# Mutating an antibody Fv against a helix-turn-helix protein

The target was a helix-turn-helix protein from Bacilli.

Target sequence: MLRIKELLEEKNISIYQLSKLTGLYDSTLNNIVNNSEANPTFNKICKIADALEVSLDELRGDKHDPH

Starting Fv, heavy chain (HC) and light chain (LC), each numbered sequentially: VH: QVQLPESGPRLVKPSETLSLTCSVSGESISSSKNSYTWIRQHPGKGLEWIGNIFYDGRTYYSPSLKTRLTISIDTSKNQFYLRLNSATAADTAVYYCAREGQSTDSSGNINFLMDVWGQGTTVTVSS VL: DIVMTQSPLSLPVTPGEPASISCRSSQSLENIVGRTLLDWYLQKPGQSPQLLIYLASNRFSGVPDRFSGSGSGTYFTLKISRVEAEDVGVYYCMQNLLNPLTFGQGTKVEIK

Modelled complex:
């Protein structure tokens, strides 16, 4: 499960801003961030990671659920 | 074809709320690819972005105005609105509404264009 | 905030001659896919602004090819190859990368 929503909140970056940074439609990003069943392409994931200045590992971050 | 006339009172007293309406014609304001924007121009000066609103009600505000600013949307009337509380003389300006569209150009690139503007409405804040 | 600085602020021109306006940003306007989110607007006397150039170099629909934009990073230029009387007005650059969206101060082009 991708940590995109959490990272946006931590960095104070909106979906609108992420759209500008990645060149992806706002609606595409809104679905990726808010729909747990979204299946974004690897290319889109890389664009998001690059725009947020995080590694793919940081974006994935959820290797273990907190107990 | 798409038109964005602005309307509202031309004179606002200090400390009162500045309220404007943008009426959208020629397209539905509910498009997921558009946002609707307020921009102002002070007398003899340049342009200042105020903020925008998306079809789903998400808003983004200029930090300098954010504590006084509300932008809202009414999809049933095909309108969006500007409210700026506690008006001062510094809010005297021509106010424009504009549409920012997200589209794919002929090269396949997604672009973000403020391609449609209203004609502007002058608001004076004075005693 | 990204500061946009235009030069010159006033540009008197003779019809038929070229004109050049520069715009500098306080930081790069390039996004991660290599697009430069810099637009140019013309506000003719008594009118609202109209889009001329988007993504630094693309002419908007209906804009004459005497208008051209160039630049990348933090420095941008709008050129008019042969100024016509209808080109008078105030030209603004705008960055569309980071909120708040910000404009240059404007360059007033007028016939001398």
């Amino acid at each position: 499960m991708l940590r995109i929503k959490e990272l946006l909140e931590e960095k104070n970056i909106s979906i609108y801003q992420l759209s500008k940074l990645t060149g992806l439609y706002d609606s595409t990003l809104n679905n990726i961030v808010n729909n747990s069943e979204a299946n974004p392409t690897f290319n889109k994931i890389c664009k998001i990671a690059d725009a947020l200045e995080v590694s793919l590992d940081e974006l994935r971050g959820d290797k273990h659920d907190p107990h | 074809q798409v038109q964005l006339p602005e309307s509202g009172p031309r004179l606002v007293k200090p400390s009162e709320t500045l309220s404007l309406t943008c009426s959208v014609s020629g397209e539905s304001i509910s498009s997921s690819k558009n946002s609707y924007t307020w921009i102002r121009q002070h007398p003899g000066k340049g342009l200042e972005w105020i903020g925008n609103i998306f079809y789903d009600g998400r808003t983004y505000y200029s930090p300098s105005l954010k504590t006084r600013l509300t932008i809202s949307i009414d999809t049933s009337k095909n309108q969006f609105y500007l409210r700026l509380n506690s008006a001062t003389a510094a809010d005297t300006a021509v106010y424009y509404c504009a549409r920012e569209g997200q589209s794919t150009d002929s090269s396949g690139n997604i672009n973000f264009l403020m391609d449609v503007w209203g004609q502007g409405t002058t608001v004076t804040v004075s005693s | 905030d990204i500061v946009m600085t235009q030069s010159p602020l006033s540009l008197p021109v003779t019809p038929g001659e070229p004109a050049s306006i520069s715009c500098r940003s306080s930081q790069s306007l390039e996004n991660i896919v290599g697009r430069t989110l810099l637009d140019w607007y013309l506000q003719k006397p008594g009118q609202s602004p109209q889009l001329l150039i988007y993504l630094a170099s693309n002419r908007f629909s209906g804009v004459p090819d005497r208008f051209s934009g160039s630049g990348s990073g933090t420095y941008f230029t709008l050129k008019i190859s042969r100024v016509e009387a209808e080109d008078v007005g105030v030209y603004y650059c705008m960055q569309n990368l980071l909120n708040p969206l910000t404009f240059g101060q404007g360059t007033k082009v007028e016939i001398k």

All structures and outcomes here were computed from models of the interface, and none was measured.

## The light-chain loops and target Lys20

The first mutant, LC p.Val33Tyr, underperformed its parent, the starting design, in silico. The tyrosine in CDR-L1 rested against target Lys47, as the valine had. Next door, however, LC Ile32 lost its backbone hydrogen bond with target Leu21 and its packing against Thr22 and Lys47. LC Asn31 gained a bond to the Leu21 backbone, but the larger ring may have unseated the loop.

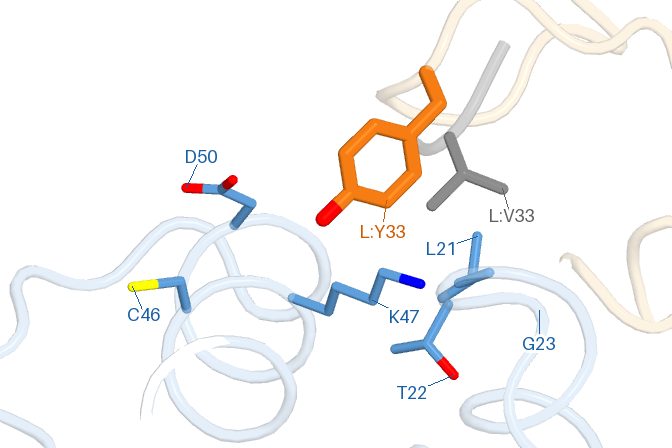
LC p.Val33Tyr near target Leu21, Thr22 and Lys47, with the old side chain gray, the new one orange and target residues blue. The close-ups each come from a single predicted structure, whose polar contacts are dashed; the text goes by what most predictions agree on, which may be fewer bonds.

HC p.Phe112Asp was disfavored by the calculation. The CDR-H3 phenylalanine had covered target Ser19 and Lys20, whereas aspartate made no lasting contact. Lys20 also lost its salt bridge to HC Glu100, its packing with LC Leu37 and its bond to the LC Asn96 backbone. An acid near a lysine can look attractive, but the ring probably held the lysine's hydrocarbon stem in place for these partners.

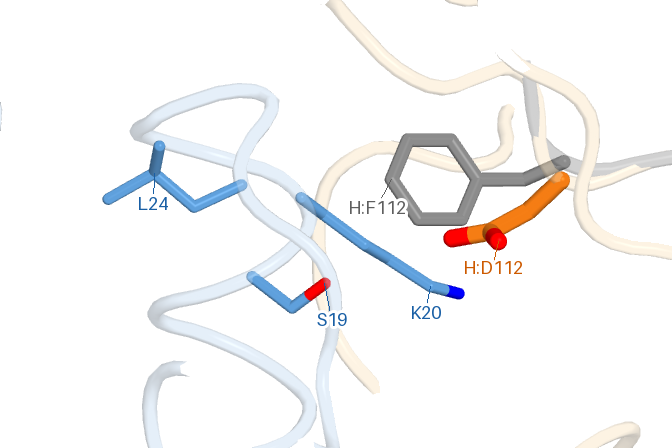
HC p.Phe112Asp beside target Ser19, Lys20 and Leu24.

With LC p.Leu97Glu, the design underperformed by a wide margin. This CDR-L3 position kept its backbone hydrogen bond to target Gln17 and now lay against Leu21. Elsewhere, packing against target Tyr16, Tyr25 and Asp26 was lost and other contacts formed. Placing a charge against a leucine may have been costly, though the contacts did not clearly explain so large a drop.

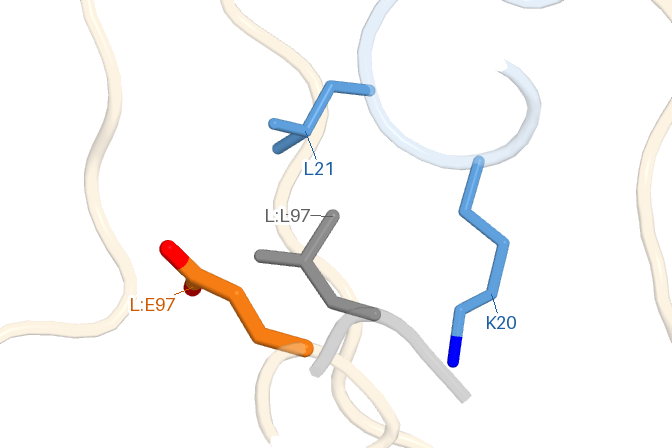
LC p.Leu97Glu beside target Lys20 and Leu21.

## The target's Tyr25 loop and its surroundings

A mutant combining HC p.Lys33Arg, HC p.Ile110Pro and LC p.Ile32Val was on a par with the parent in silico. HC Pro110 covered target Gly23, Leu24 and Tyr25, as isoleucine had. LC Val32 likewise kept the backbone bond with target Leu21 and the packing against Thr22, Lys47, Asp50 and Ala51. In CDR-H1, HC Arg33 gave up the lysine's contact with target Tyr25 and only grazed Ser27. Compact nonpolar replacements seemed tolerable, although opposing effects could have cancelled.

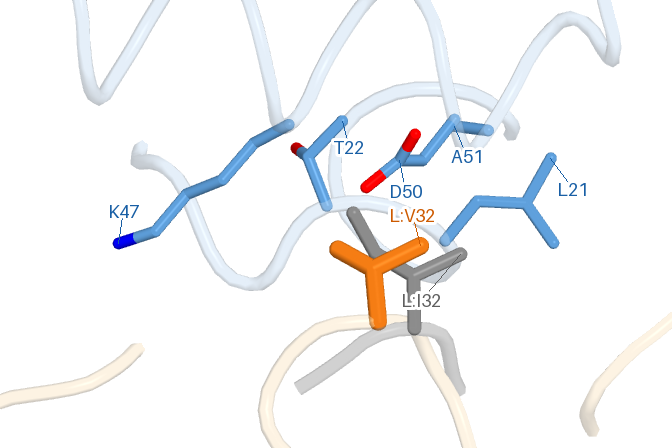
LC p.Ile32Val among target Leu21, Thr22, Lys47, Asp50 and Ala51.

HC p.Tyr60Trp, HC p.Ser103Tyr and LC p.Leu37Ile were together disfavored. The tryptophan in CDR-H2 retained the tyrosine's packing against target Ser14 and Tyr16. HC Tyr103 lost the serine's faint contact with target Tyr25, and LC Ile37, branched closer to its backbone than leucine, no longer reached Lys20. Both CDR-L3 backbone bonds to target Gln17 also disappeared. No single mutation could be blamed.

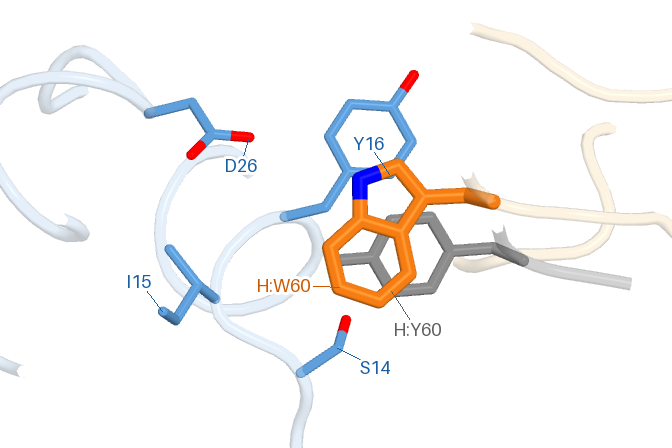
HC p.Tyr60Trp near target Ser14, Tyr16 and Asp26.

HC p.Ser32Arg outperformed the parent in silico and took its place. The CDR-H1 serine had made no stable contact, and the arginine merely brushed target Ser27, but HC Asp56 gained a hydrogen bond to target Asn30. The benefit may have been indirect, or may have come from positive charge in the vicinity of target Asp26.

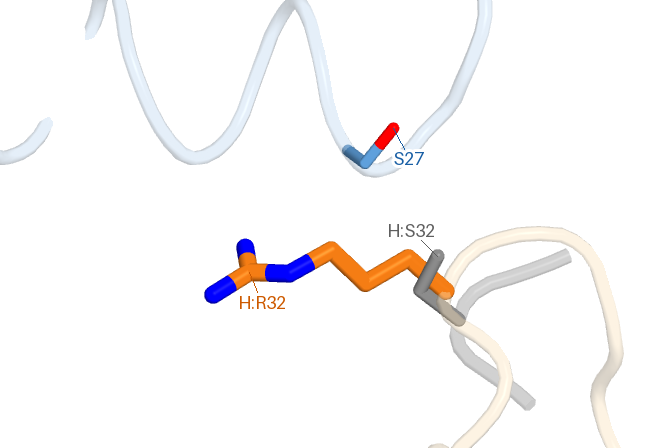
HC p.Ser32Arg beside target Ser27.

The calculation disfavored HC p.Ser103Ile. Like tyrosine before it, isoleucine lost the serine's light touch on target Tyr25. Other CDR-H3 residues gained contacts with target Tyr16, Gly23 and Lys47, but Lys20 lost its salt bridge to HC Glu100 and its bond to the LC Asn96 backbone. A bulkier residue here may have rearranged the loop at that lysine's expense.

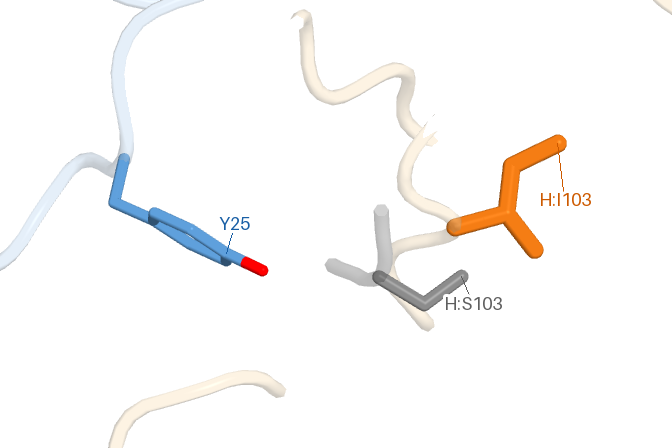
HC p.Ser103Ile beside target Tyr25.

The combination of HC p.Lys33Arg, HC p.Gln102Met and HC p.Ile110Pro underperformed badly. Proline again preserved the packing from target Gly23 to Tyr25, while HC Arg33 lost touch with the target. HC Gln102 had lain against target Tyr25 and hydrogen-bonded to the Asp26 backbone; methionine, lacking an amide, only skimmed Tyr25. The bond to target Asn30 went too. Because the other two mutations had appeared in a neutral mutant, methionine was the likeliest cause, though it was never tested alone.

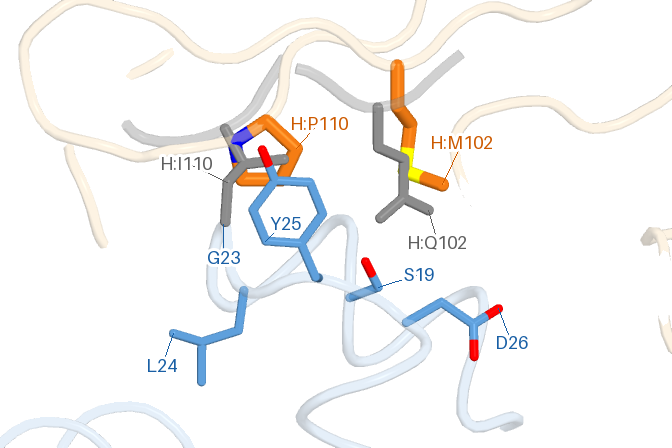
HC p.Ile110Pro and HC p.Gln102Met along target Gly23, Leu24, Tyr25 and Asp26.

HC p.Phe54Arg, HC p.Gln102Leu and LC p.Leu37Asp, made together, were strongly disfavored. The model could not place this mutant reliably, so its contacts were unknown. It had given up a ring against target Tyr16 and Asp26, an amide bonded to the Asp26 backbone and a nonpolar neighbor of Lys20, any of which could have mattered.

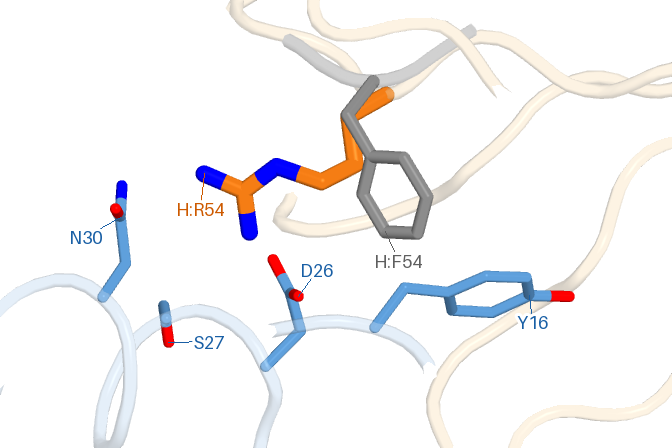
HC p.Phe54Arg, laid onto the parent's pose, near target Tyr16, Asp26, Ser27 and Asn30.

## The target face from Asn12 to Asp26

The calculation favored HC p.Lys33Arg with HC p.Arg58Phe and LC p.Leu37Phe, and this mutant became the parent. The binder shifted on the target. HC Arg58 had formed a salt bridge with target Asp26; its replacement instead spread a flat ring over the loop residues Asn12, Ile13 and Ser14, while HC Arg32 took over the salt bridge. LC Phe37 stayed against target Lys20, and HC Arg33 moved from Tyr25 to the fringe of Tyr16. Target Tyr16 exchanged HC Asn52 for HC Ser35 as a partner. Covering new surface while keeping Asp26 paired plausibly helped, but the three mutations shared the credit.

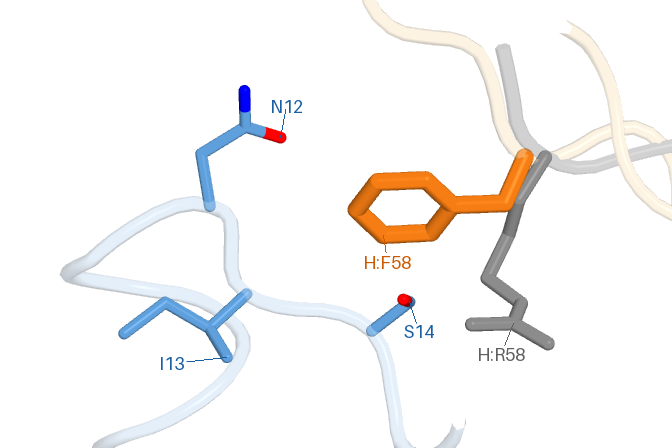
HC p.Arg58Phe at target Asn12, Ile13 and Ser14, with the previous binder laid onto the mutant's pose.

A mutant carrying HC p.Ser30Thr, HC p.Gln102Phe and LC p.Ile32Val underperformed in silico. HC position 30 remained out of contact, and LC Val32 reproduced the isoleucine's contacts. HC Gln102, which in this pose rested on target Tyr16, gave way to a ring that only grazed Tyr16, Ser19 and Asp26. HC Arg33 gained a salt bridge to target Asp26, but LC Asn99 lost a hydrogen bond to Gln17.

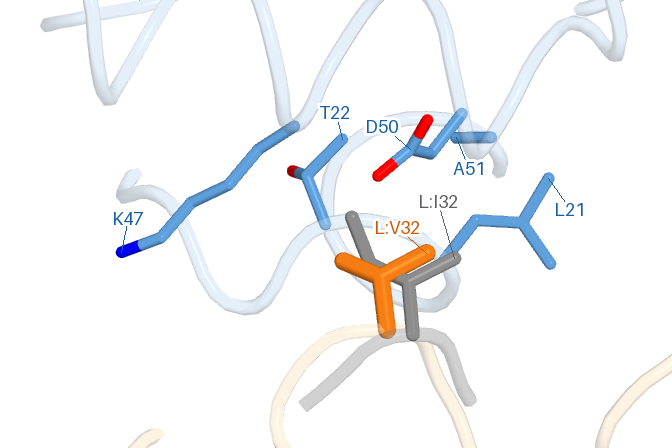
LC p.Ile32Val against target Leu21, Thr22, Lys47, Asp50 and Ala51.

On its own, HC p.Gln102Phe was heavily disfavored. The ring lay against target Asp26 instead of Tyr16, HC Ser35 also left Tyr16, and LC Asn99 again lost its bond to Gln17. The HC Arg33 salt bridge reappeared but evidently did not compensate. Every mutant with a nonpolar residue at HC position 102 had fallen behind, suggesting that the site suited a polar amide. The contacts did not settle why the preceding triple mutant had suffered less.

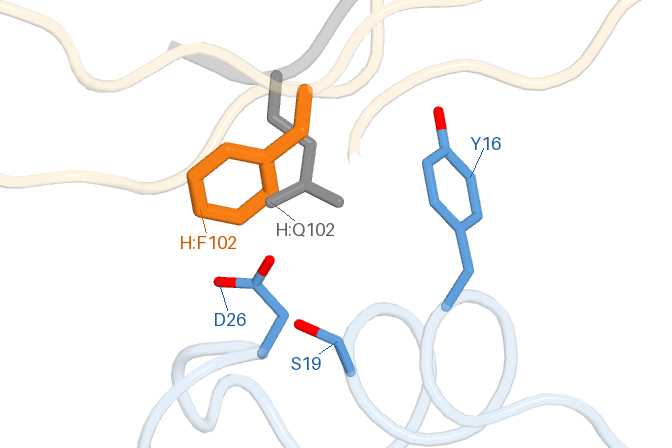
HC p.Gln102Phe among target Tyr16, Ser19 and Asp26.

Together, HC p.Tyr60Asn, HC p.Gly101His and LC p.Ile32Val outperformed the parent and were carried forward. HC Tyr60 had packed against target Asn12 and bonded to the backbone of Asn12 and Ser14; the smaller asparagine simply hydrogen-bonded to Asn12. HC His101 just reached target Tyr16, which glycine had not, and LC Val32 kept the established contacts. HC Ile110 gained packing on target Leu24, while LC Asn99 lost its bond to Gln17. These modest changes did not reveal the source of the gain.

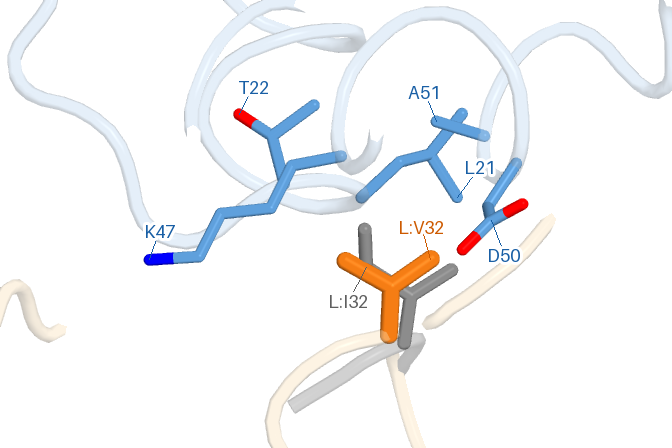
LC p.Ile32Val beside target Leu21, Thr22, Lys47, Asp50 and Ala51.

HC p.Phe54Trp underperformed in silico. Either ring packed against target Tyr16, but with tryptophan HC Ser35 lost its own contact there. Although HC Asn60 added a bond to the target Asn12 backbone, the larger ring may have crowded the site around Tyr16.

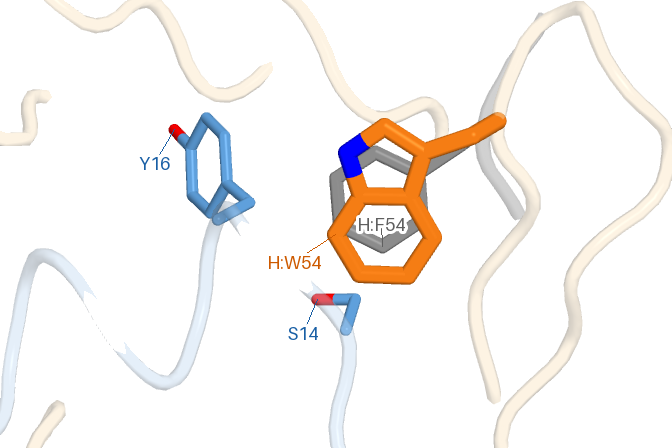
HC p.Phe54Trp beside target Ser14 and Tyr16.

The set of HC p.Arg33Trp, HC p.Ile110Val and LC p.Phe37Ile was disfavored by the calculation. HC Trp33 packed against target Tyr25, where arginine had only brushed Tyr16 and Asp26. HC Val110 kept target Leu24 and Tyr25 and added packing and a backbone bond with Gly23. LC Ile37, however, once more failed to reach target Lys20. That loss may have outweighed the new contacts, though the mutations were not separated.

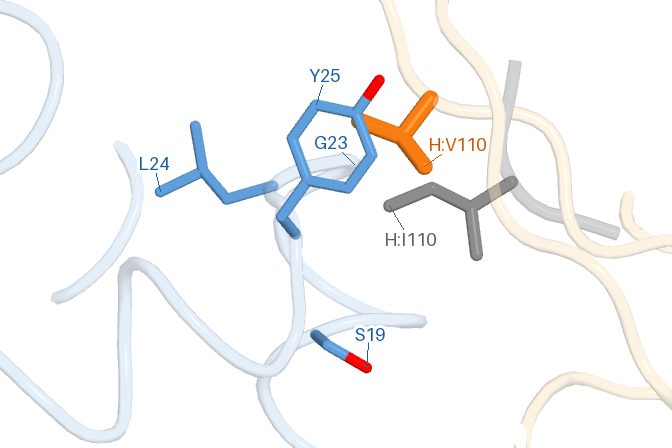
HC p.Ile110Val near target Gly23, Leu24 and Tyr25.

## What the target wants from a binder

The best design carried HC p.Ser32Arg, HC p.Lys33Arg, HC p.Arg58Phe, HC p.Tyr60Asn, HC p.Gly101His, LC p.Ile32Val and LC p.Leu37Phe. It far outperformed the starting design in silico, and its interface was predicted with confidence.

Final sequences: VH: QVQLPESGPRLVKPSETLSLTCSVSGESISSRRNSYTWIRQHPGKGLEWIGNIFYDGFTNYSPSLKTRLTISIDTSKNQFYLRLNSATAADTAVYYCAREHQSTDSSGNINFLMDVWGQGTTVTVSS VL: DIVMTQSPLSLPVTPGEPASISCRSSQSLENVVGRTFLDWYLQKPGQSPQLLIYLASNRFSGVPDRFSGSGSGTYFTLKISRVEAEDVGVYYCMQNLLNPLTFGQGTKVEIK

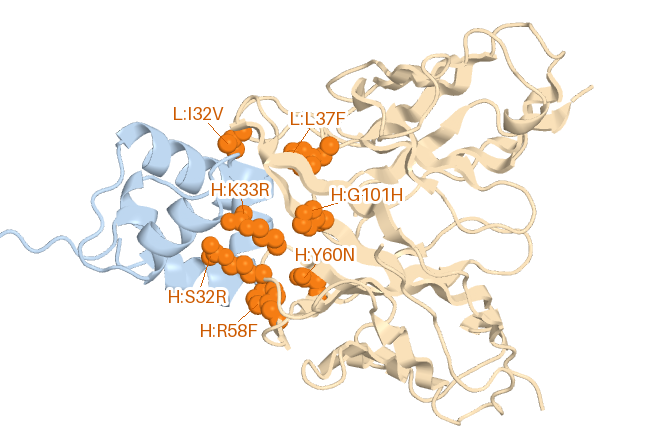
The final complex, with the target pale blue, the binder pale orange and side chains that differ from the start as orange spheres.

The predictions favored enclosing target Lys20, with nonpolar side chains along it (HC Phe112, LC Phe37) and polar partners (HC Glu100, LC Asn96). Target Tyr16 was best served by HC Phe54, Ser35, Glu100, Gln102 and Phe112, with the glutamine also bonding to Ser19.

Around this core, the favored design placed a ring and an amide on the target's Asn12 to Ser14 loop (HC Phe58, Asn60) and a positive charge at Asp26 (HC Arg32). Compact nonpolar residues suited target Leu24 and Tyr25 (HC Ile110) and the patch from Thr22 to Lys47 and Ala51 (LC Val32, Val33), where the CDR-L1 backbone also bonded to Leu21.

The calculations argued against acids at HC 112 and LC 97, nonpolar replacements for HC Gln102, and extra bulk at LC 33, HC 54 and HC 103. Less directly, they also argued against isoleucine at LC 37, which did not reach target Lys20 in either mutant.